The target is family with sequence similarity 50 member A from teleost fish, in a sequence that may cover only part of the protein. Its site comprises two helical stretches and the loop between them.

Target sequence: MAQYKGAASEAGRAMQLMKKREKEREQLEQLKQKIAEDNMVKSNIDKKFSAHYDAVEAELKSSTVGLVTLNDMKAKQEALVKEREKQLAKKEQSKELQL

The starting design is an 83-residue minibinder: SKERIKRFVLQAANYFLNDLIEEGDEEDAKQLINIVEKILKMIEEGDEEAREEIIKQAEEYGSENIVYIAKFLLKAVEKLKNR

Co-folded model of the target and the binder:
């Protein structure tokens, strides 16, 4: 089985090596950029976690904070839904009057 | 104590909920509440296997904010248990 050859001349072979080396350099630079971006994202997440944790801990240590219950949170979310439904009903009423 | 840990979870979750309410994000707010319910049940029952289920639920929902909040709350629970 015959094998296909690359460049037939010394100049052609040197050019292929230079292209390969340039491609490898570009791939390495892309990897370095990706690693730097991943490290920056991870550092920001860690800072955000610490800030949120410290804020919550300080609020609880004050001992003047009222207790939050799960029902309080459900009521807030349900109020948001009801407000959205009220606005949609007003929009349909206005649309009906334009007939 | 379980009560102290549960109070931290509720306070932290309420902090995030207030931001979601201001943005009008009712679906994320509903999902946050569901995750909090599961975390509170995990704390009360001592079911450590629920941790991975809760993270999976947040990831399947597909909000990066909800995934962060779920992981935050779970990490905080572990930190408070070790005190």
């Amino acid at each position: 089985m015959a094998q296909y050859k690359g460049a037939a001349s010394e100049a052609g072979r040197a050019m292929q090596l230079m292209k390969k080396r340039e491609k490898e350099r570009e791939q390495l630079e892309q990897l370095k950029q990706k690693i730097a971006e991943d490290n920056m994202v991870k550092s920001n997440i860690d800072k955000k976690f610490s800030a949120h944790y410290d804020a919550v801990e300080a609020e609880l240590k004050s001992s003047t904070v009222g207790l939050v219950t799960l029902n309080d949170m459900k009521a807030k979310q349900e109020a948001l839904v009801k407000e959205r439904e009220k606005q949609l009903a007003k929009k349909e009423q206005s649309k009906e009057l334009q007939l | 104590s379980k009560e102290r840990i549960k109070r931290f979870v509720l306070q932290a979750a309420n902090y995030f909920l207030n931001d979601l309410i201001e943005e009008g994000d009712e679906e994320d707010a509903k999902q946050l509440i569901n995750i909090v319910e599961k975390i509170l049940k995990m704390i009360e029952e001592g079911d450590e296997e629920a941790r991975e289920e809760i993270i999976k639920q947040a990831e399947e929902y597909g909000s990066e904010n909800i995934v962060y909040i779920a992981k935050f709350l779970l990490k905080a629970v572990e930190k408070l248990k070790n005190r």

The structures and outcomes described here are computed predictions, plausible but untested by experiment. At the start, binder helix 1 lies against target His52, Val56, the loop around Val68, and Lys76. Helix 2 follows the target from Leu70 to Arg84, while helix 4 meets its aromatic Phe49 and Tyr53. Each mutant is made from, and compared with, the best design so far, called the current lead.

The mutant carrying R7F and E26W is down in predicted affinity. Binder Arg7 originally rests on target Leu67, and binder Glu26 forms a salt bridge with target Arg84. Tryptophan cannot supply that charge, but the mutant has no reliable placement, and neither swap can be blamed alone.

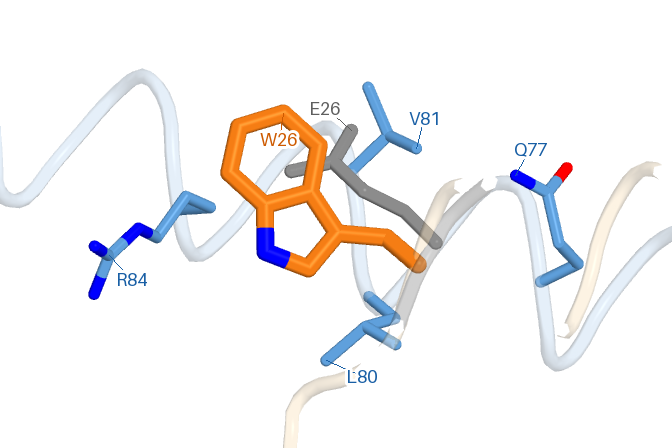
E26W beside target Gln77, Leu80, Val81 and Arg84, with the old side chain gray, the new one orange and target residues blue. Here and below, any dashes link polar atoms that lie close in one sampled model; the text counts only contacts that most of the models share.

For the F8M and E26D mutant, the computed verdict is an impaired binder. It gives up a ring lying on target Tyr53, Val56 and Leu60, and shortens the acid that reaches target Arg84. Either could matter, but the binding geometry is uncertain.

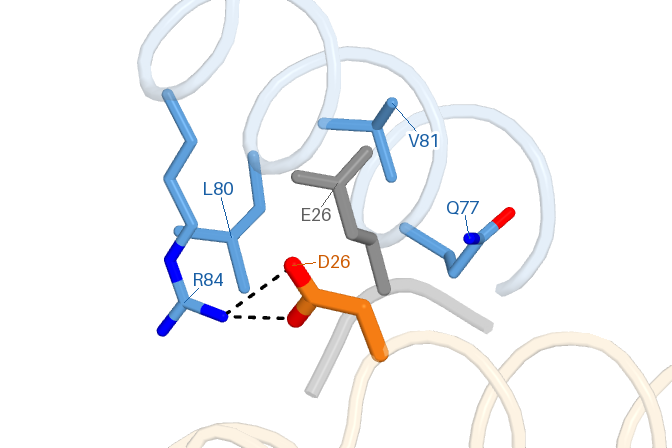
E26D with target Gln77, Leu80, Val81 and Arg84.

With E64I and N65E introduced, predicted affinity rises. Neither helix 4 position previously holds a steady contact, whereas Ile64 now meets target Val41 and Glu65 lies against target Ile45. Covering more nonpolar surface probably helps, and this mutant becomes the current lead.

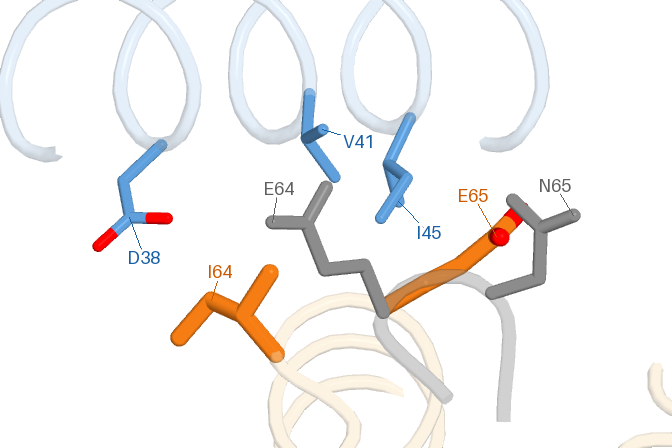
E64I and N65E with target Asp38, Val41 and Ile45.

If Y15K is made, the binder is expected to bind about equally well. Lysine keeps this helix 1 position against target His52 and Val56, and trades a hydrogen bond to target Glu59 for a salt bridge. The exchange appears even and is not retained.

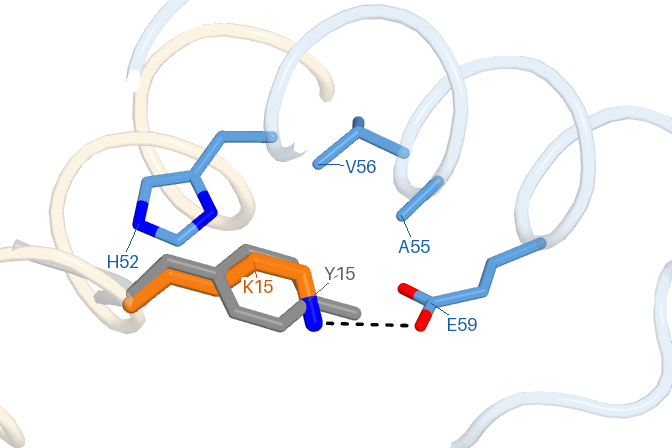
Y15K with target His52, Ala55, Val56 and Glu59.

The Y15F and I33E mutant is sharply down in predicted affinity. Phenylalanine lacks the hydroxyl that bonds to target Glu59, and glutamate puts a charge where binder Ile33 nestles against target Met73, Lys74 and Gln77. Burying that charge may be costly, though no dependable complex emerges to confirm it.

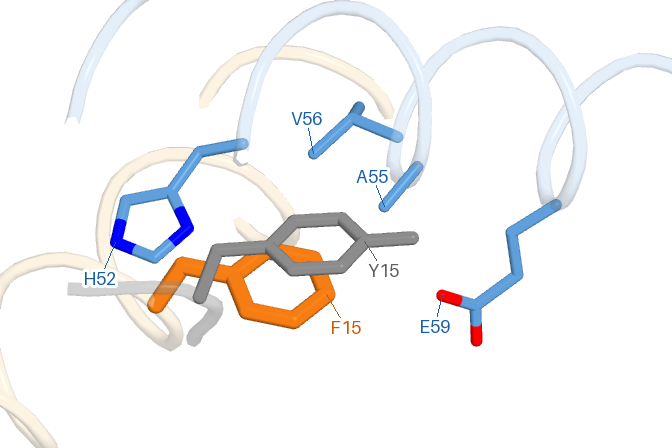
Y15F with target His52, Ala55, Val56 and Glu59.

For F16Q with F72I, the modelled verdict is a roughly equivalent binder. Gln16 only grazes target Phe49 and His52, which the old ring presses against, while Ile72 preserves contact with target Phe49. The current lead stands.

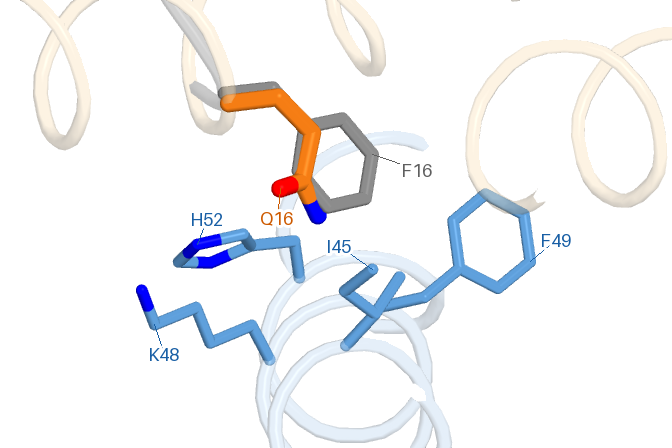
F16Q with target Ile45, Lys48, Phe49 and His52.

With Q11N, L17Q and F72N introduced, computed affinity rises. Asn11 stays against target Val56 and Val68. Gln17 retains leucine's contacts and adds hydrogen bonds to target Lys76 and the Met73 backbone, while Asn72 remains on target Phe49 and bonds to target Asp46. Adding polar bonds without losing packing may explain the gain, and all three swaps are carried forward.

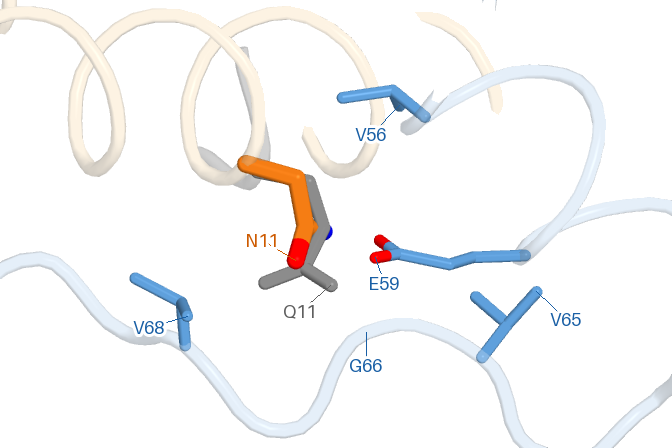
Q11N with target Val56, Glu59, Val65, Gly66 and Val68.

If N18H and D19E are made, the binder is predicted to bind far worse. His18 loses asparagine's hydrogen bond to target Lys76, and binder Asn14 loses its bond to the same lysine. Position 19 exchanges a hydrogen bond to target His52 for a salt bridge with target Lys48, which apparently cannot compensate.

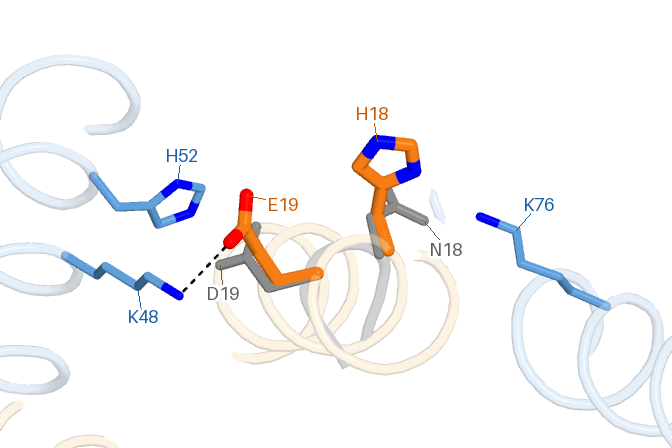
N18H and D19E with target Lys48, His52 and Lys76.

The F16V and A76N mutant is down in modelled affinity. Binder Phe16 spans target Ile45, Lys48, Phe49 and His52, of which valine reaches only Phe49. Position 76 moves from target Phe49 to a hydrogen bond with target Tyr53. Since the earlier Gln16 mutant tolerates sparse contact, loss of the ring may not be the whole explanation.

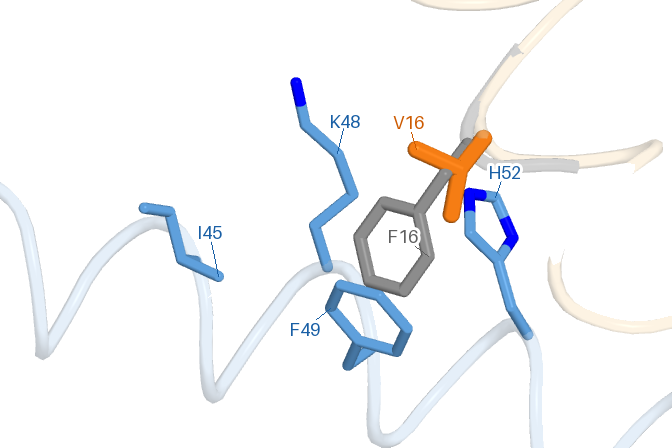
F16V with target Ile45, Lys48, Phe49 and His52.

For K30L, the predicted verdict is a comparable binder. Either side chain on helix 2 leans on target Gln77, suggesting that the charge contributes little. The current lead keeps its lysine.

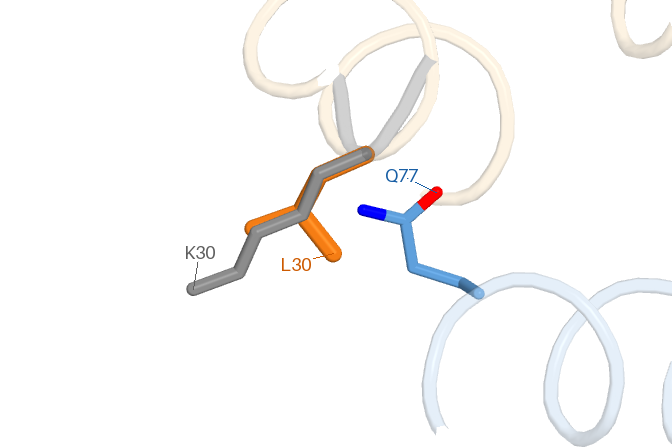
K30L with target Gln77.

With A12L introduced, predicted affinity rises. Alanine on helix 1 scarcely reaches target His52 and Val56, whereas leucine settles against target Phe49, His52 and Tyr53. The larger nonpolar side chain probably fills space among these rings, and the swap joins the current lead.

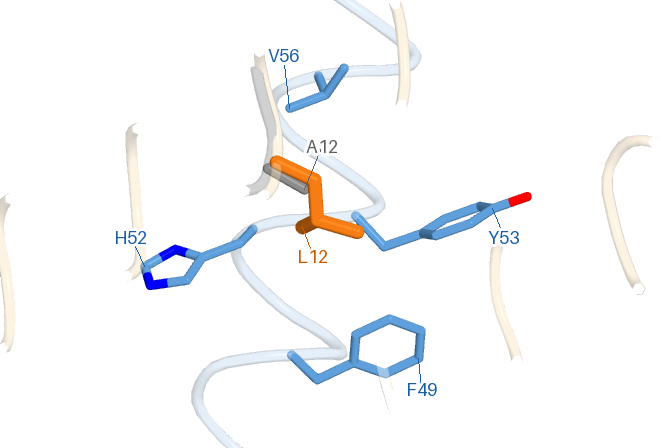
A12L with target Phe49, His52, Tyr53 and Val56.

If F8V is made, the binder is expected to bind about as well. Phenylalanine touches target Tyr53, Val56, Glu57 and Leu60, while valine keeps only Val56. New contacts from neighbouring binder residues, including a bond from Asn11 to the target Gly66 backbone, may offset the loss. Binder Phe8 stays.

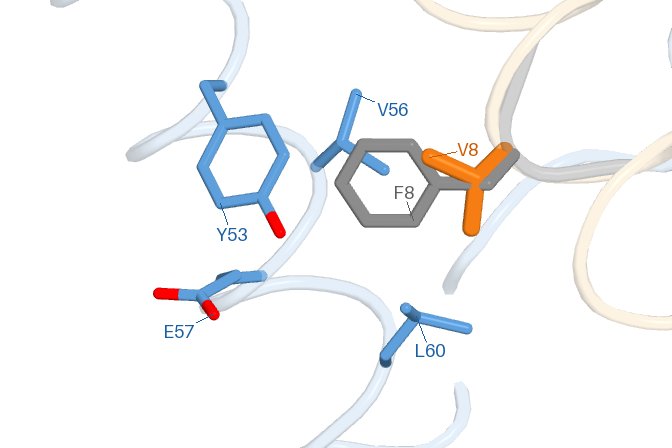
F8V with target Tyr53, Val56, Glu57 and Leu60.

The I64K and Y68Q mutant is essentially flat in predicted affinity. Position 64 leaves target Val41 for a salt bridge with target Asp38, but approaches the like charge of target Lys34. Gln68 keeps tyrosine's contacts with target Lys42 and Ile45 and bonds to target Asp46. Gains and costs may cancel, and neither swap is kept.

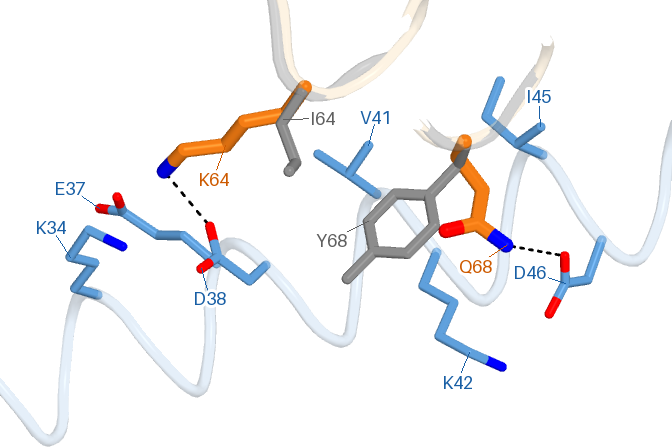
I64K and Y68Q with target Lys34, Asp38, Val41, Lys42, Ile45 and Asp46.

For Y68G, the computed verdict is a roughly equivalent binder. Removing the ring from target Lys42 and Ile45 leaves only a glancing contact with the latter, although binder Ile64 picks up target Lys42. The tyrosine seems dispensable but remains in the current lead.

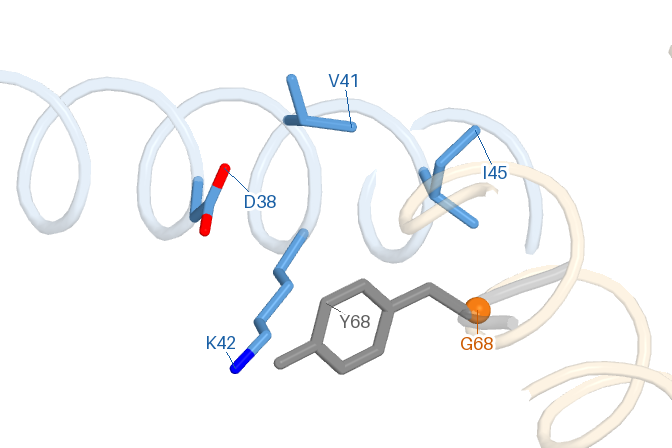
Y68G with target Asp38, Val41, Lys42 and Ile45.

With L12S introduced, modelled affinity falls steeply. Small, polar serine merely brushes target Phe49 and Val56, abandoning leucine's fit against the target's aromatic cluster. This supports the inference that position 12 needs nonpolar bulk.

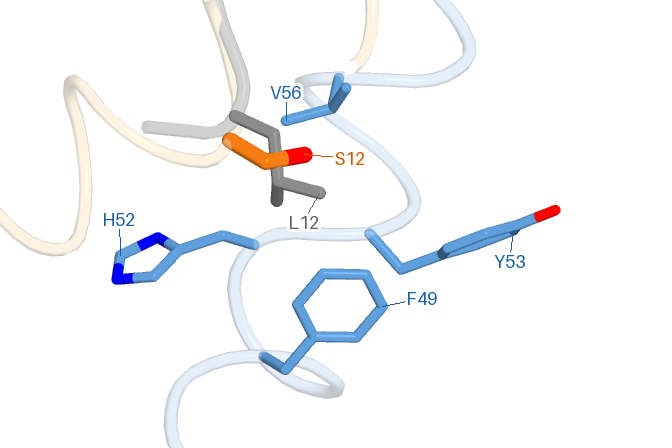
L12S with target Phe49, His52, Tyr53 and Val56.

If R7Q and Y15K are made, the binder is predicted to bind better. Gln7 gives up target Leu60, keeps target Leu67 and bonds to the target Val68 backbone, as binder Asn11 now also does. Lys15 again replaces a hydrogen bond to target Glu59 with a salt bridge. The neutral result for Y15K alone points toward R7Q, although it comes from an earlier design. Both swaps are carried forward.

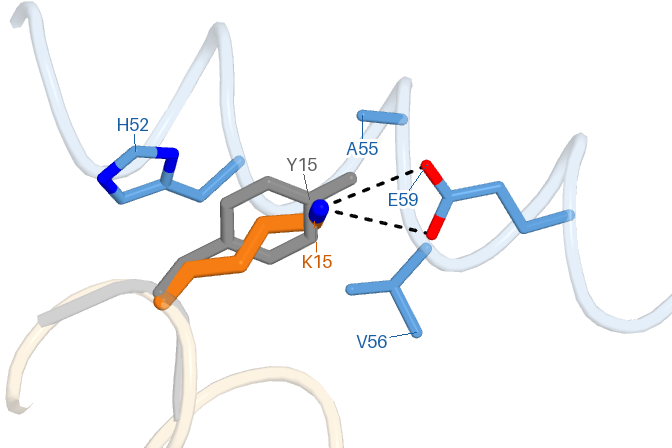
Y15K with target His52, Ala55, Val56 and Glu59.

The N18D and Y68E mutant is about level in predicted affinity. Asp18 turns the hydrogen bond to target Lys76 into a salt bridge. Glu68 still lies on target Lys42 and Ile45 but sits near the negative target Asp46, so attraction and repulsion may balance. Neither swap is adopted.

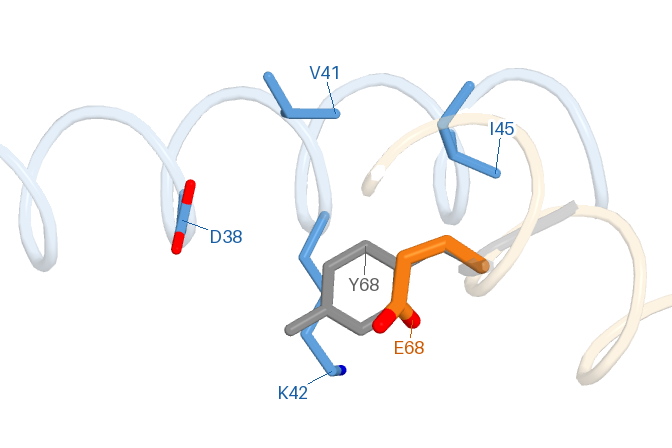
Y68E with target Asp38, Val41, Lys42 and Ile45.

The best design overall carries R7Q, Q11N, A12L, Y15K, L17Q, E64I, N65E and F72N. It is predicted to bind far better than the start, with a confidently modelled interface.

Final sequence: SKERIKQFVLNLANKFQNDLIEEGDEEDAKQLINIVEKILKMIEEGDEEAREEIIKQAEEYGSIEIVYIAKNLLKAVEKLKNR

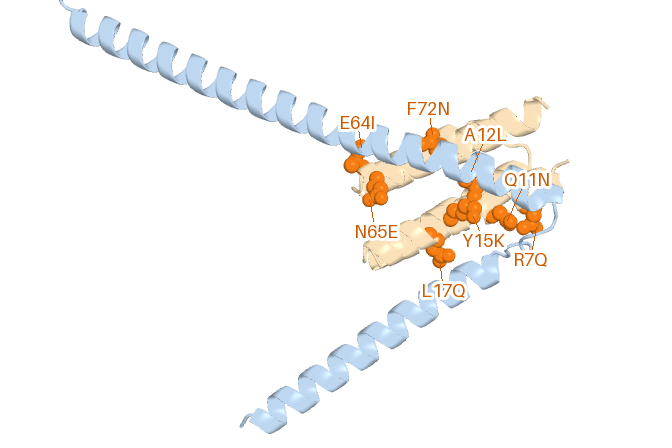
The final complex, with the target pale blue, the binder pale orange and side chains that differ from the start as orange spheres.

The predictions favor a binder whose helix 1 combines a nonpolar anchor with polar bonds. The clearest preference is for a side chain like leucine at position 12, against target Phe49 and His52. With less certainty, because the swaps come in groups, they favor amides at binder positions 7 and 11 for the target loop backbone, at 17 for target Lys76, and at 72 for target Asp46. They also favor positions 64 and 65 reaching target Val41 and Ile45, while binder positions 8, 15, 30 and 68 tolerate some variation.

A small polar residue at position 12 is the best-supported thing to avoid. The paired swaps further argue for keeping binder Ile33 nonpolar, Glu26 paired with target Arg84, Asp19 bonded to target His52, and hydrogen-bond acceptors at binder positions 14 and 18 facing target Lys76.